# Antibody side chains at a bacterial protein interface

The target was a bacterial peroxiredoxin C-terminal domain-containing protein.

Target sequence: MALPKGKTVTLTGIVIPADWNDRQEVIVAALATADEKEYRICMTKKGKELLSALQREVEATGVLDQDEKGRNVITVRRYIVK

Starting antibody Fv, numbered sequentially along each chain: VH: QVQLQESGPGLVKPSETLSLTCTVSGFSVTNQILHWVRQAPGKGLEWLGVILPKNLKYYNTPFTSRLTISVDTSKNQFSLKLSSVTAADTAVYYCARDDDEDHIHWGQGTLVTVSS VL: EIVLTQSPDFQSVTPKEKVTITCRASQSVIKALHWYQQKPDQSPKLLIKHASTLESGIPSRFSGSGSGTDFTLTINSLEAEDAATYYCQQEYQPPLTFGQGTKLEIK

Structure prediction before any mutation:
């Protein structure tokens, strides 16, 4: 098994843009960790808050998942901006 | 104890601007996640836009040229302006707040009719 | 944008029976799918969040399942008060979108 779906993890990384609308606004963020992995952030309430924290280092705790393209996705339950 | 209440004129003429206010209690509008959603009579729910912390705003694509969402911290209010309205903008308009504890608080909704 | 398609649009149901409503997303939303109940002249009421988590105060006859693109809301033993319109909603990415609704009536 590549990743255990539904597992809660704590990750530290930099919040970076991950997706844009047609007006070039960032609509999805990701967490870029020191091991060069990227975790796309599901845009629930906590994920939307992290759009206001681009370029900031964040410790995020949330549930891991994978989409159908194999991208890592985290649904953030709580976070600390460092 | 969290409450949201929409207010504004119930009738707006075509081509004019629809203005609505959401008055909130139990929380400050500052750095909240606040949405406008509408529902045409007999139809489904349509998301209009959101304001996020640090005054970031996102509008649904059909509304980007006509919709303005804003907060007034001194009155603790969240507002919508929709310009150049037509009959297609007749709907019940809701304000709503995302809550940290997985609660979504909706206002009661206010009907706005666009008619000559 | 992510389109949500509910089935059926309308269902007339006998009390005490099991009701199943489906929601299909045009792309994966993982588990960022919520279910709302709306009665006439009322605001939507959250029933199920994150595909399967029952909101506090909602009767246990309601349940949700699914992930990715295919989701189901189940009412295990329908009661008269459950006559309403039901909507799925995705919160995976903007714009936030709703299904077209499923109206349940009591026979």
């Amino acid at each position: 098994m590549a990743l255990p779906k539904g597992k809660t993890v704590t990750l530290t990384g930099i919040v970076i843009p991950a997706d844009w609308n047609d007006r070039q606004e960032v609509i999805v963020a990701a967490l870029a960790t020191a091991d060069e992995k990227e975790y796309r952030i599901c845009m629930t309430k906590k994920g939307k808050e992290l759009l206001s924290a681009l370029q900031r280092e964040v410790e995020a705790t949330g549930v891991l998942d994978q989409d159908e393209k194999g991208r890592n996705v985290i649904t953030v339950r709580r976070y600390i901006v460092k | 104890q969290v409450q949201l209440q929409e207010s504004g004129p119930g009738l707006v003429k075509p081509s004019e601007t629809l203005s609505l206010t959401c008055t909130v209690s139990g929380f400050s509008v500052t750095n909240q996640i606040l949405h406008w959603v509408r529902q045409a009579p007999g139809k489904g729910l349509e998301w209009l836009g959101v304001i996020l912390p640090k005054n970031l705003k996102y509008y649904n694509t059909p509304f980007t040229s006509r919709l303005t969402i804003s907060v007034d911290t001194s009155k603790n209010q969240f507002s919508l302006k929709l310009s150049s309205v037509t009959a297609a903008d007749t709907a019940v308009y809701y304000c709503a707040r995302d809550d940290d504890e997985d609660h979504i608080h909706w206002g009661q909704g206010t009907l706005v009719t666009v008619s000559s | 944008e992510i389109v949500l398609t509910q089935s059926p649009d309308f269902q007339s149901v006998t009390p005490k029976e099991k009701v199943t409503i489906t929601c299909r997303a045009s792309q994966s939303v993982i588990k960022a799918l919520h279910w709302y109940q709306q009665k006439p002249d009322q605001s939507p009421k959250l029933l199920i969040k994150h595909a399967s988590t029952l909101e506090s105060g909602i009767p246990s006859r309601f349940s949700g399942s699914g992930s990715g693109t295919d989701f189901t809301l189940t009412i295990n033993s329908l009661e008269a008060e459950d006559a309403a319109t039901y909507y799925c909603q995705q919160e995976y990415q903007p714009p936030l979108t709703f299904g077209q609704g499923t109206k349940l009536e009591i026979k």

The structures and binding effects described here may be plausible, but all were computed and none was measured.

## CDR-H3 and the target's lysines

Trial 1 made two heavy-chain (HC) swaps, HC P53T + HC D98E, and was computed to be neutral against the starting design, the initial baseline. The longer HC E98 still packed against target K45 and formed a salt bridge with target K48, suggesting that either acid could serve there. HC T53 lost the proline's backbone hydrogen bond to target S52, and HC K54 also let go of that serine while escaping the like charge of target R56. Those changes may have offset each other. Neither swap was kept.

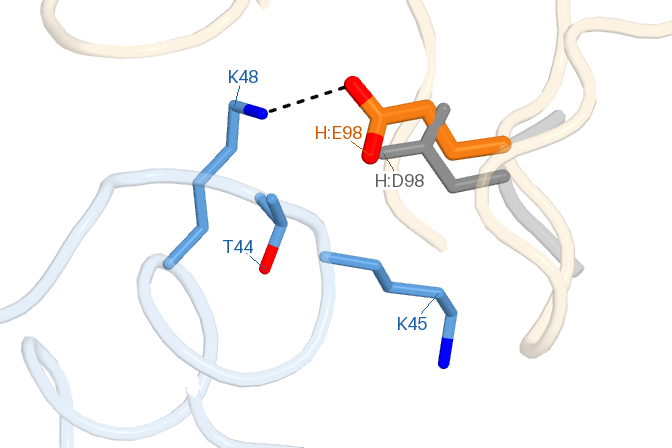
HC D98E with target T44, K45 and K48, showing the old side chain in gray, the new one in orange and target residues in blue. Throughout, dashed lines are the polar contacts of just the one model drawn; the description keeps to bonds found in a majority of the models.

Trial 2 brought in the light chain (LC) with HC D100W + LC S28R, a pair computed to be unfavorable. LC R28 gained a salt bridge to target D65 and hydrogen bonds to target Q66 and E68. The tryptophan, however, gave up the aspartate's salt bridge with target K45, and hydrogen bonds to target R23 and R40 disappeared elsewhere. The losses apparently outweighed the gains, and the baseline stood.

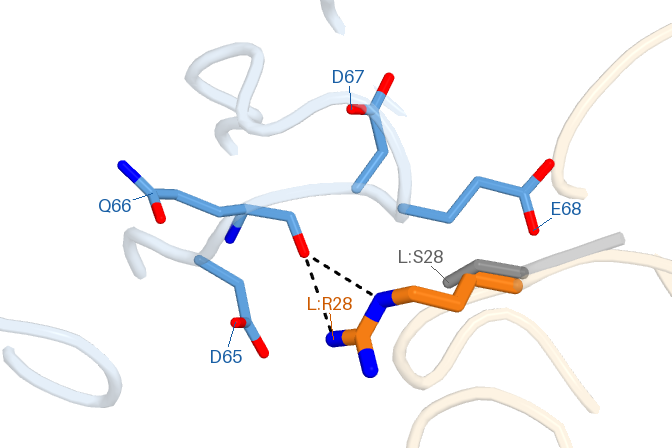
LC S28R with target D65, Q66, D67 and E68.

## CDR-L3 beside target M43

In trial 3, HC Y58V + LC E91L was computed to be favorable and became the baseline. LC E91 had bridged to target K48 and made a backbone hydrogen bond with target T44; the leucine's backbone bonded to target M43 instead. New packing appeared between HC H35 and target K48, LC H50 and target T44, and LC Y92 and target V73. The small HC V58 lost the tyrosine's packing and its hydrogen bond to target V26. A resettling of the wider interface may explain the gain, though neither swap was tested alone.

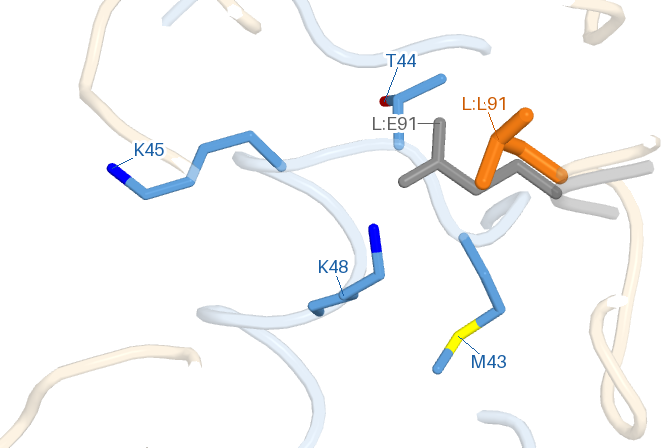
LC E91L with target M43, T44, K45 and K48.

LC P94Y + LC L96M, in trial 4, was computed to be strongly unfavorable. Where the proline had rested on target M43, the tyrosine also reached target I27, K48 and L51, while the methionine stayed as peripheral as the leucine before it. Yet HC H35 and HC L52 both lost their packing against target K48. The ring may have won its contacts by crowding out its neighbors.

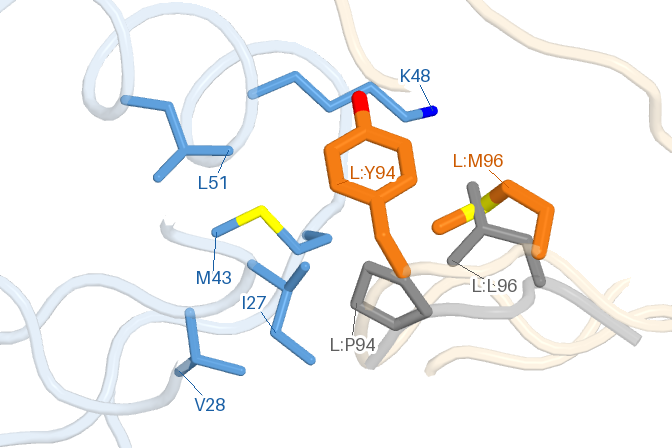
LC P94Y + LC L96M with target I27, M43, K48 and L51.

Trial 5 tried HC I33Y + LC L91M, and the computed effect was heavily unfavorable. HC I33 had lain against target K45 and K48, and LC L91 had bonded to the backbone of target M43. The variant could not be placed reliably on the target, so there were no new contacts to explain the result.

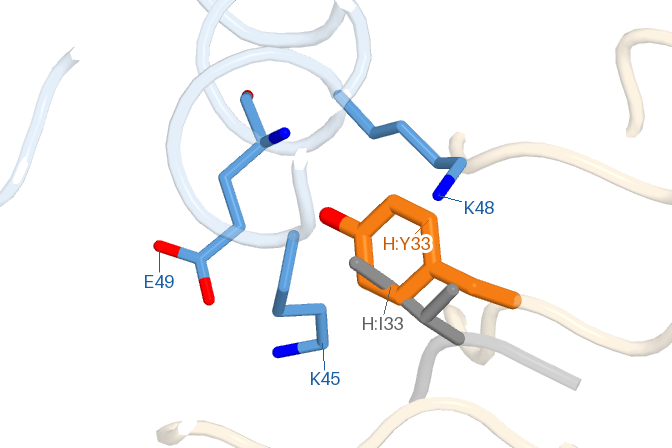
HC I33Y with target K45, K48 and E49.

For trial 6, LC I30V + LC P94L was computed to be favorable, and both swaps entered the baseline. The shorter LC V30 preserved the contacts with target D65 and V73. LC L94 kept target M43 and added target I27, while LC Y92 settled against target C42. Leucine plausibly suited this nonpolar patch by reaching farther than proline without the bulk of an aromatic ring, although the valine may also have contributed.

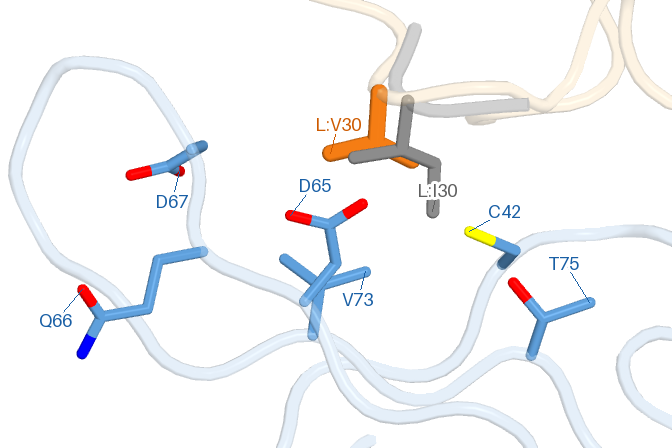
LC I30V with target C42, D65, D67 and V73.

## The heavy-chain loops along the target helix

HC D98W + HC D99Q was computed to be sharply unfavorable in trial 7. HC D98 had packed against target K45 and paired with the charge of target K48, whereas tryptophan only grazed them. HC position 99 had little contact before or after. The lost salt bridge was the likeliest cause, perhaps compounded by the removal of a second negative charge near the lysines.

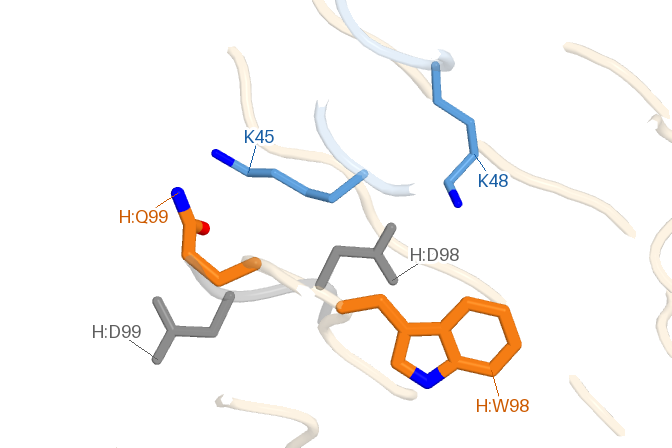
HC D98W + HC D99Q with target K45 and K48.

Trial 8, HC L52F + LC Y92F, was computed to be very unfavorable. HC F52 touched target K48 and L51, just as leucine had. LC F92 retained the tyrosine's packing but, lacking a hydroxyl, lost the hydrogen bond to target D67. That small difference hardly explained so large a drop. Strain from an aromatic ring against the helix was possible, but the contacts did not show it.

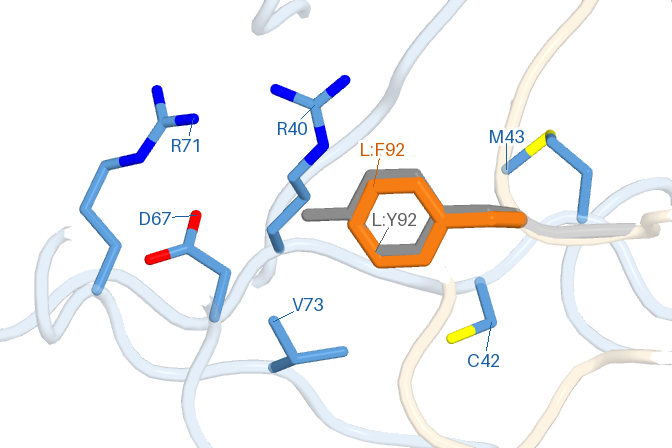
LC Y92F with target R40, C42, D67 and V73.

The swaps of trial 9, HC D102Y + LC Q93E, were computed to be unfavorable. HC D102 had rested against target T44 and hydrogen-bonded to the backbone of target K45; tyrosine found no lasting contact. LC E93 turned a loosely engaged position into a salt bridge with target R40, but also sat near the negative target D19. A new charge feels all its neighbors, so repulsion may have eroded that gain.

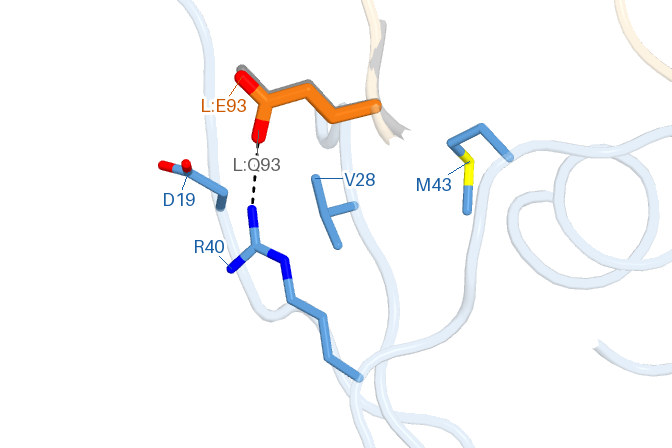
LC Q93E with target D19, V28, R40 and M43.

In trial 10, the computed result for HC V58D + LC L96W was unfavorable. Unlike the barely engaged valine, HC D58 hydrogen-bonded to target N21, while LC position 96 remained marginal. HC D100 gained a salt bridge to target K46, but HC L52 and HC L56 came off target L51, and LC A32 left target C42. The added polar contacts seemed a poor exchange for nonpolar packing.

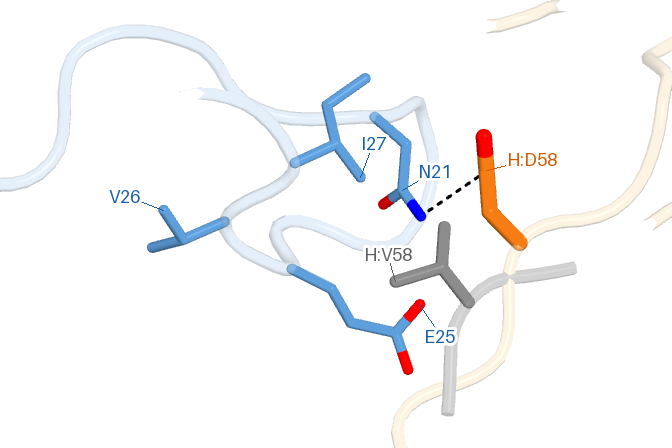
HC V58D with target N21, E25, V26 and I27.

Trial 11 combined HC K54L + HC D102H and was computed to be unfavorable. Leucine removed a positive charge near target R56, but also the lysine's hydrogen bond to the backbone of target S52. Histidine, like tyrosine earlier, failed to replace the aspartate's hold on target T44 and K45. Either loss could have been responsible.

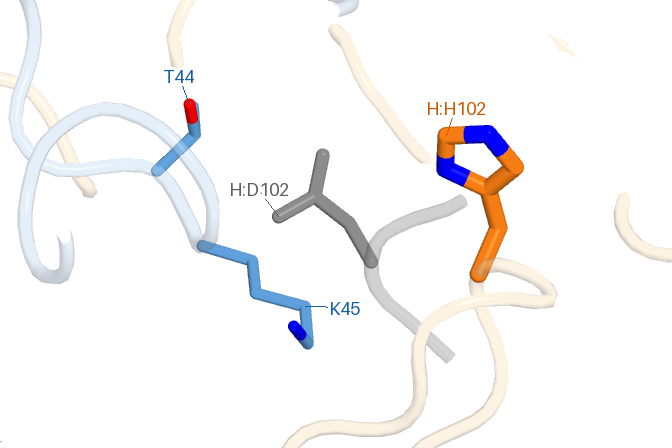
HC D102H with target T44 and K45.

With HC I33H + LC L94F, trial 12 was computed to be strongly unfavorable. Histidine kept the isoleucine's contacts with target K45 and K48 and added target E49. Phenylalanine stayed on target M43 but exchanged target I27 for K48, which lost its contact with HC H35. Tyrosine at LC position 94 had accompanied the same loss, suggesting that aromatic rings there intruded on the heavy chain's space.

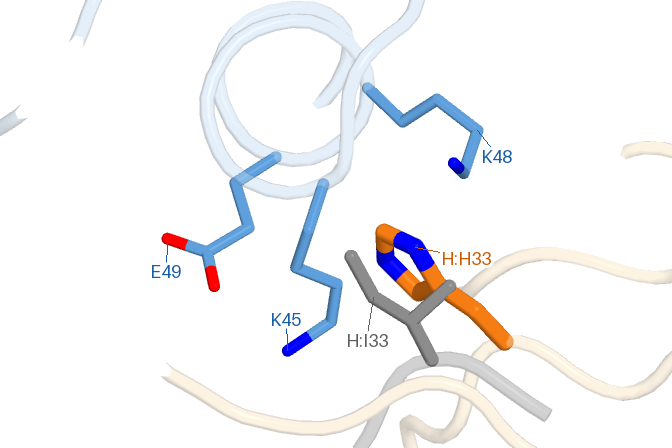
HC I33H with target K45, K48 and E49.

HC D102T + LC S28R followed in trial 13 and was computed to be severely unfavorable. The arginine went beyond serine's contact with target D67 to engage target D65, Q66 and E68, though it also approached the positive target K5. Threonine made no stable contact. Since small and large replacements had both lost the bond to target K45, HC D102 probably mattered for its carboxylate, a good acceptor for a backbone NH.

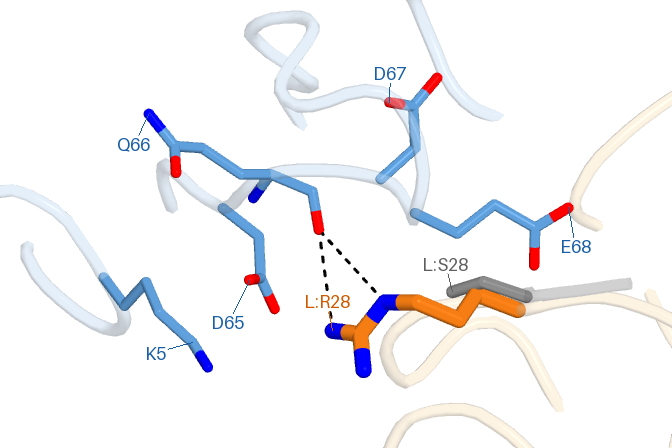
LC S28R with target K5, D65, Q66, D67 and E68.

## CDR-H2 and the light-chain loops

Trial 14, HC V58Y + LC S28G, was computed to be favorable and supplied the next baseline. The restored tyrosine packed against target E25, V26 and L51 and hydrogen-bonded to the backbone of V26, contacts that valine had scarcely made. Neighboring HC Y59 regained its backbone bond to target R23. LC G28 traded serine's packing on target D67 for a backbone hydrogen bond to target E68. Together these gains apparently outweighed the loss of the backbone bond between LC Y92 and target M43.

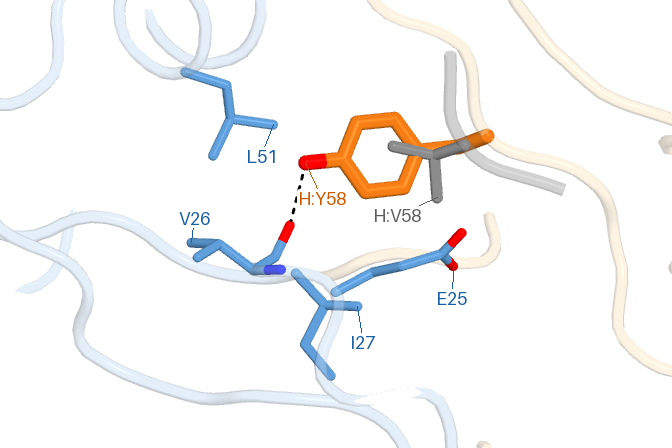
HC V58Y with target E25, V26, I27 and L51.

In trial 15, LC K31R + LC Y92M was computed to make little difference and was not carried forward. Arginine formed a salt bridge with target D65, which lysine had only brushed. Methionine preserved the packing against target C42 and V73 but lost the hydrogen bond to target D67. That bond was therefore probably either dispensable or offset by the new salt bridge.

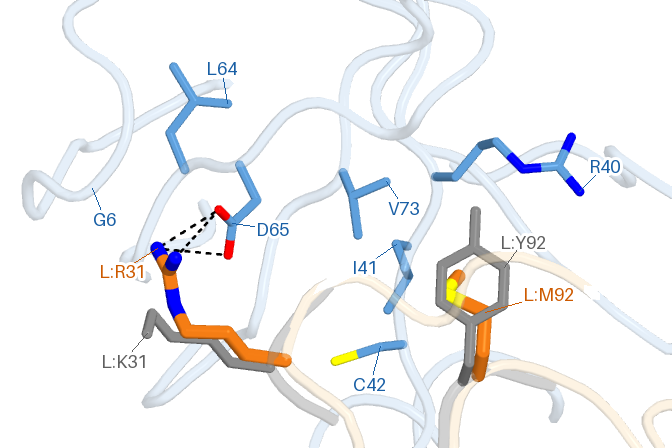
LC K31R + LC Y92M with target R40, C42, D65 and V73.

HC L52I + LC G28S, trial 16, was computed to be neutral, leaving the baseline in place. Isoleucine held on to target K48 but not L51. Serine packed against target D67 and E68 in place of glycine's hydrogen bond. Tolerance of this reversal hinted that HC Y58 had contributed more than LC G28 in trial 14, although the paired swaps left that uncertain.

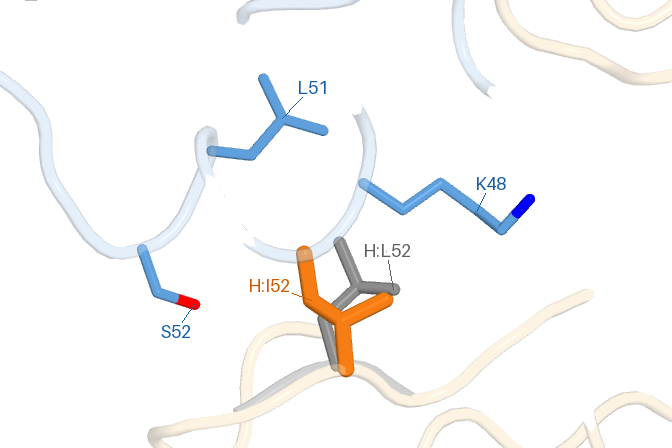
HC L52I with target K48, L51 and S52.

Trial 17 introduced LC A32G + LC L91R, which was computed to be highly unfavorable. Glycine removed the methyl group that had touched target C42. Arginine kept the backbone bond to target M43 but placed a positive charge beside target K48. Repulsion at a lysine so central to the interface was a plausible cause, alongside the lost packing.

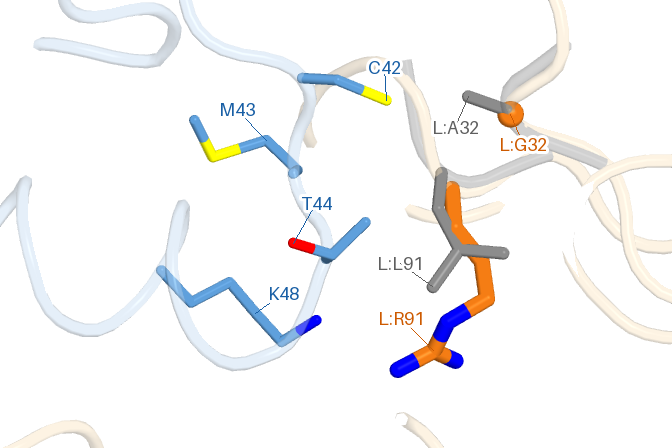
LC A32G + LC L91R with target C42, M43, T44 and K48.

For HC L56I + HC Y58F in trial 18, the computed effect was about neutral, and neither swap was adopted. HC position 56 shifted from target L51 to S52. Phenylalanine lost the tyrosine's contacts with target V26 and L51, including the hydrogen bond, but packed against target E25 and I27. The ring may thus have mattered more than its hydroxyl.

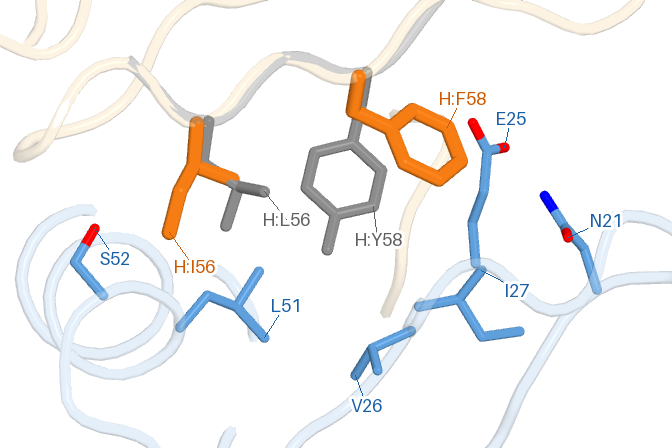
HC L56I + HC Y58F with target E25, V26, I27, L51 and S52.

## The whole interface

The best design was the baseline from trial 14, with predicted binding far more favorable than that of the start. It carried LC S28G + LC I30V + LC E91L + LC P94L, and its heavy chain had returned to the starting sequence.

Final design: VH: QVQLQESGPGLVKPSETLSLTCTVSGFSVTNQILHWVRQAPGKGLEWLGVILPKNLKYYNTPFTSRLTISVDTSKNQFSLKLSSVTAADTAVYYCARDDDEDHIHWGQGTLVTVSS VL: EIVLTQSPDFQSVTPKEKVTITCRASQGVVKALHWYQQKPDQSPKLLIKHASTLESGIPSRFSGSGSGTDFTLTINSLEAEDAATYYCQQLYQLPLTFGQGTKLEIK

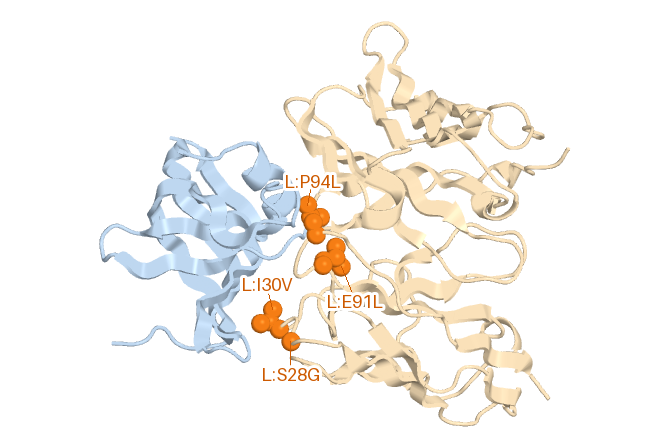
The final complex, with the target in pale blue, the binder in pale orange and side chains that differ from the start as orange spheres.

Because the swaps came in pairs, the preferences at single positions remain inferences. Along the target helix, the predictions favored acids at HC 98, 100 and 102, facing the charges of target K45 and K48 and the backbone of K45. Beside them, they favored aliphatic side chains at HC 33, 52 and 56, against the lysine stems and target L51. HC H35 on target K48, HC K54 bonded to target S52 and an aromatic ring at HC 58 completed that side.

On the light chain, the predictions favored leucine at LC 91 and 94 near target M43, and tyrosine or methionine at LC 92 against target C42 and V73. Compact residues suited CDR-L1: glycine or serine at LC 28, valine at LC 30 and alanine at LC 32.

They disfavored removing the contacting CDR-H3 acids, placing arginine at LC 28 or 91, and putting aromatic rings at HC 33, HC 52 or LC 94, even where the new side chain made additional contacts of its own.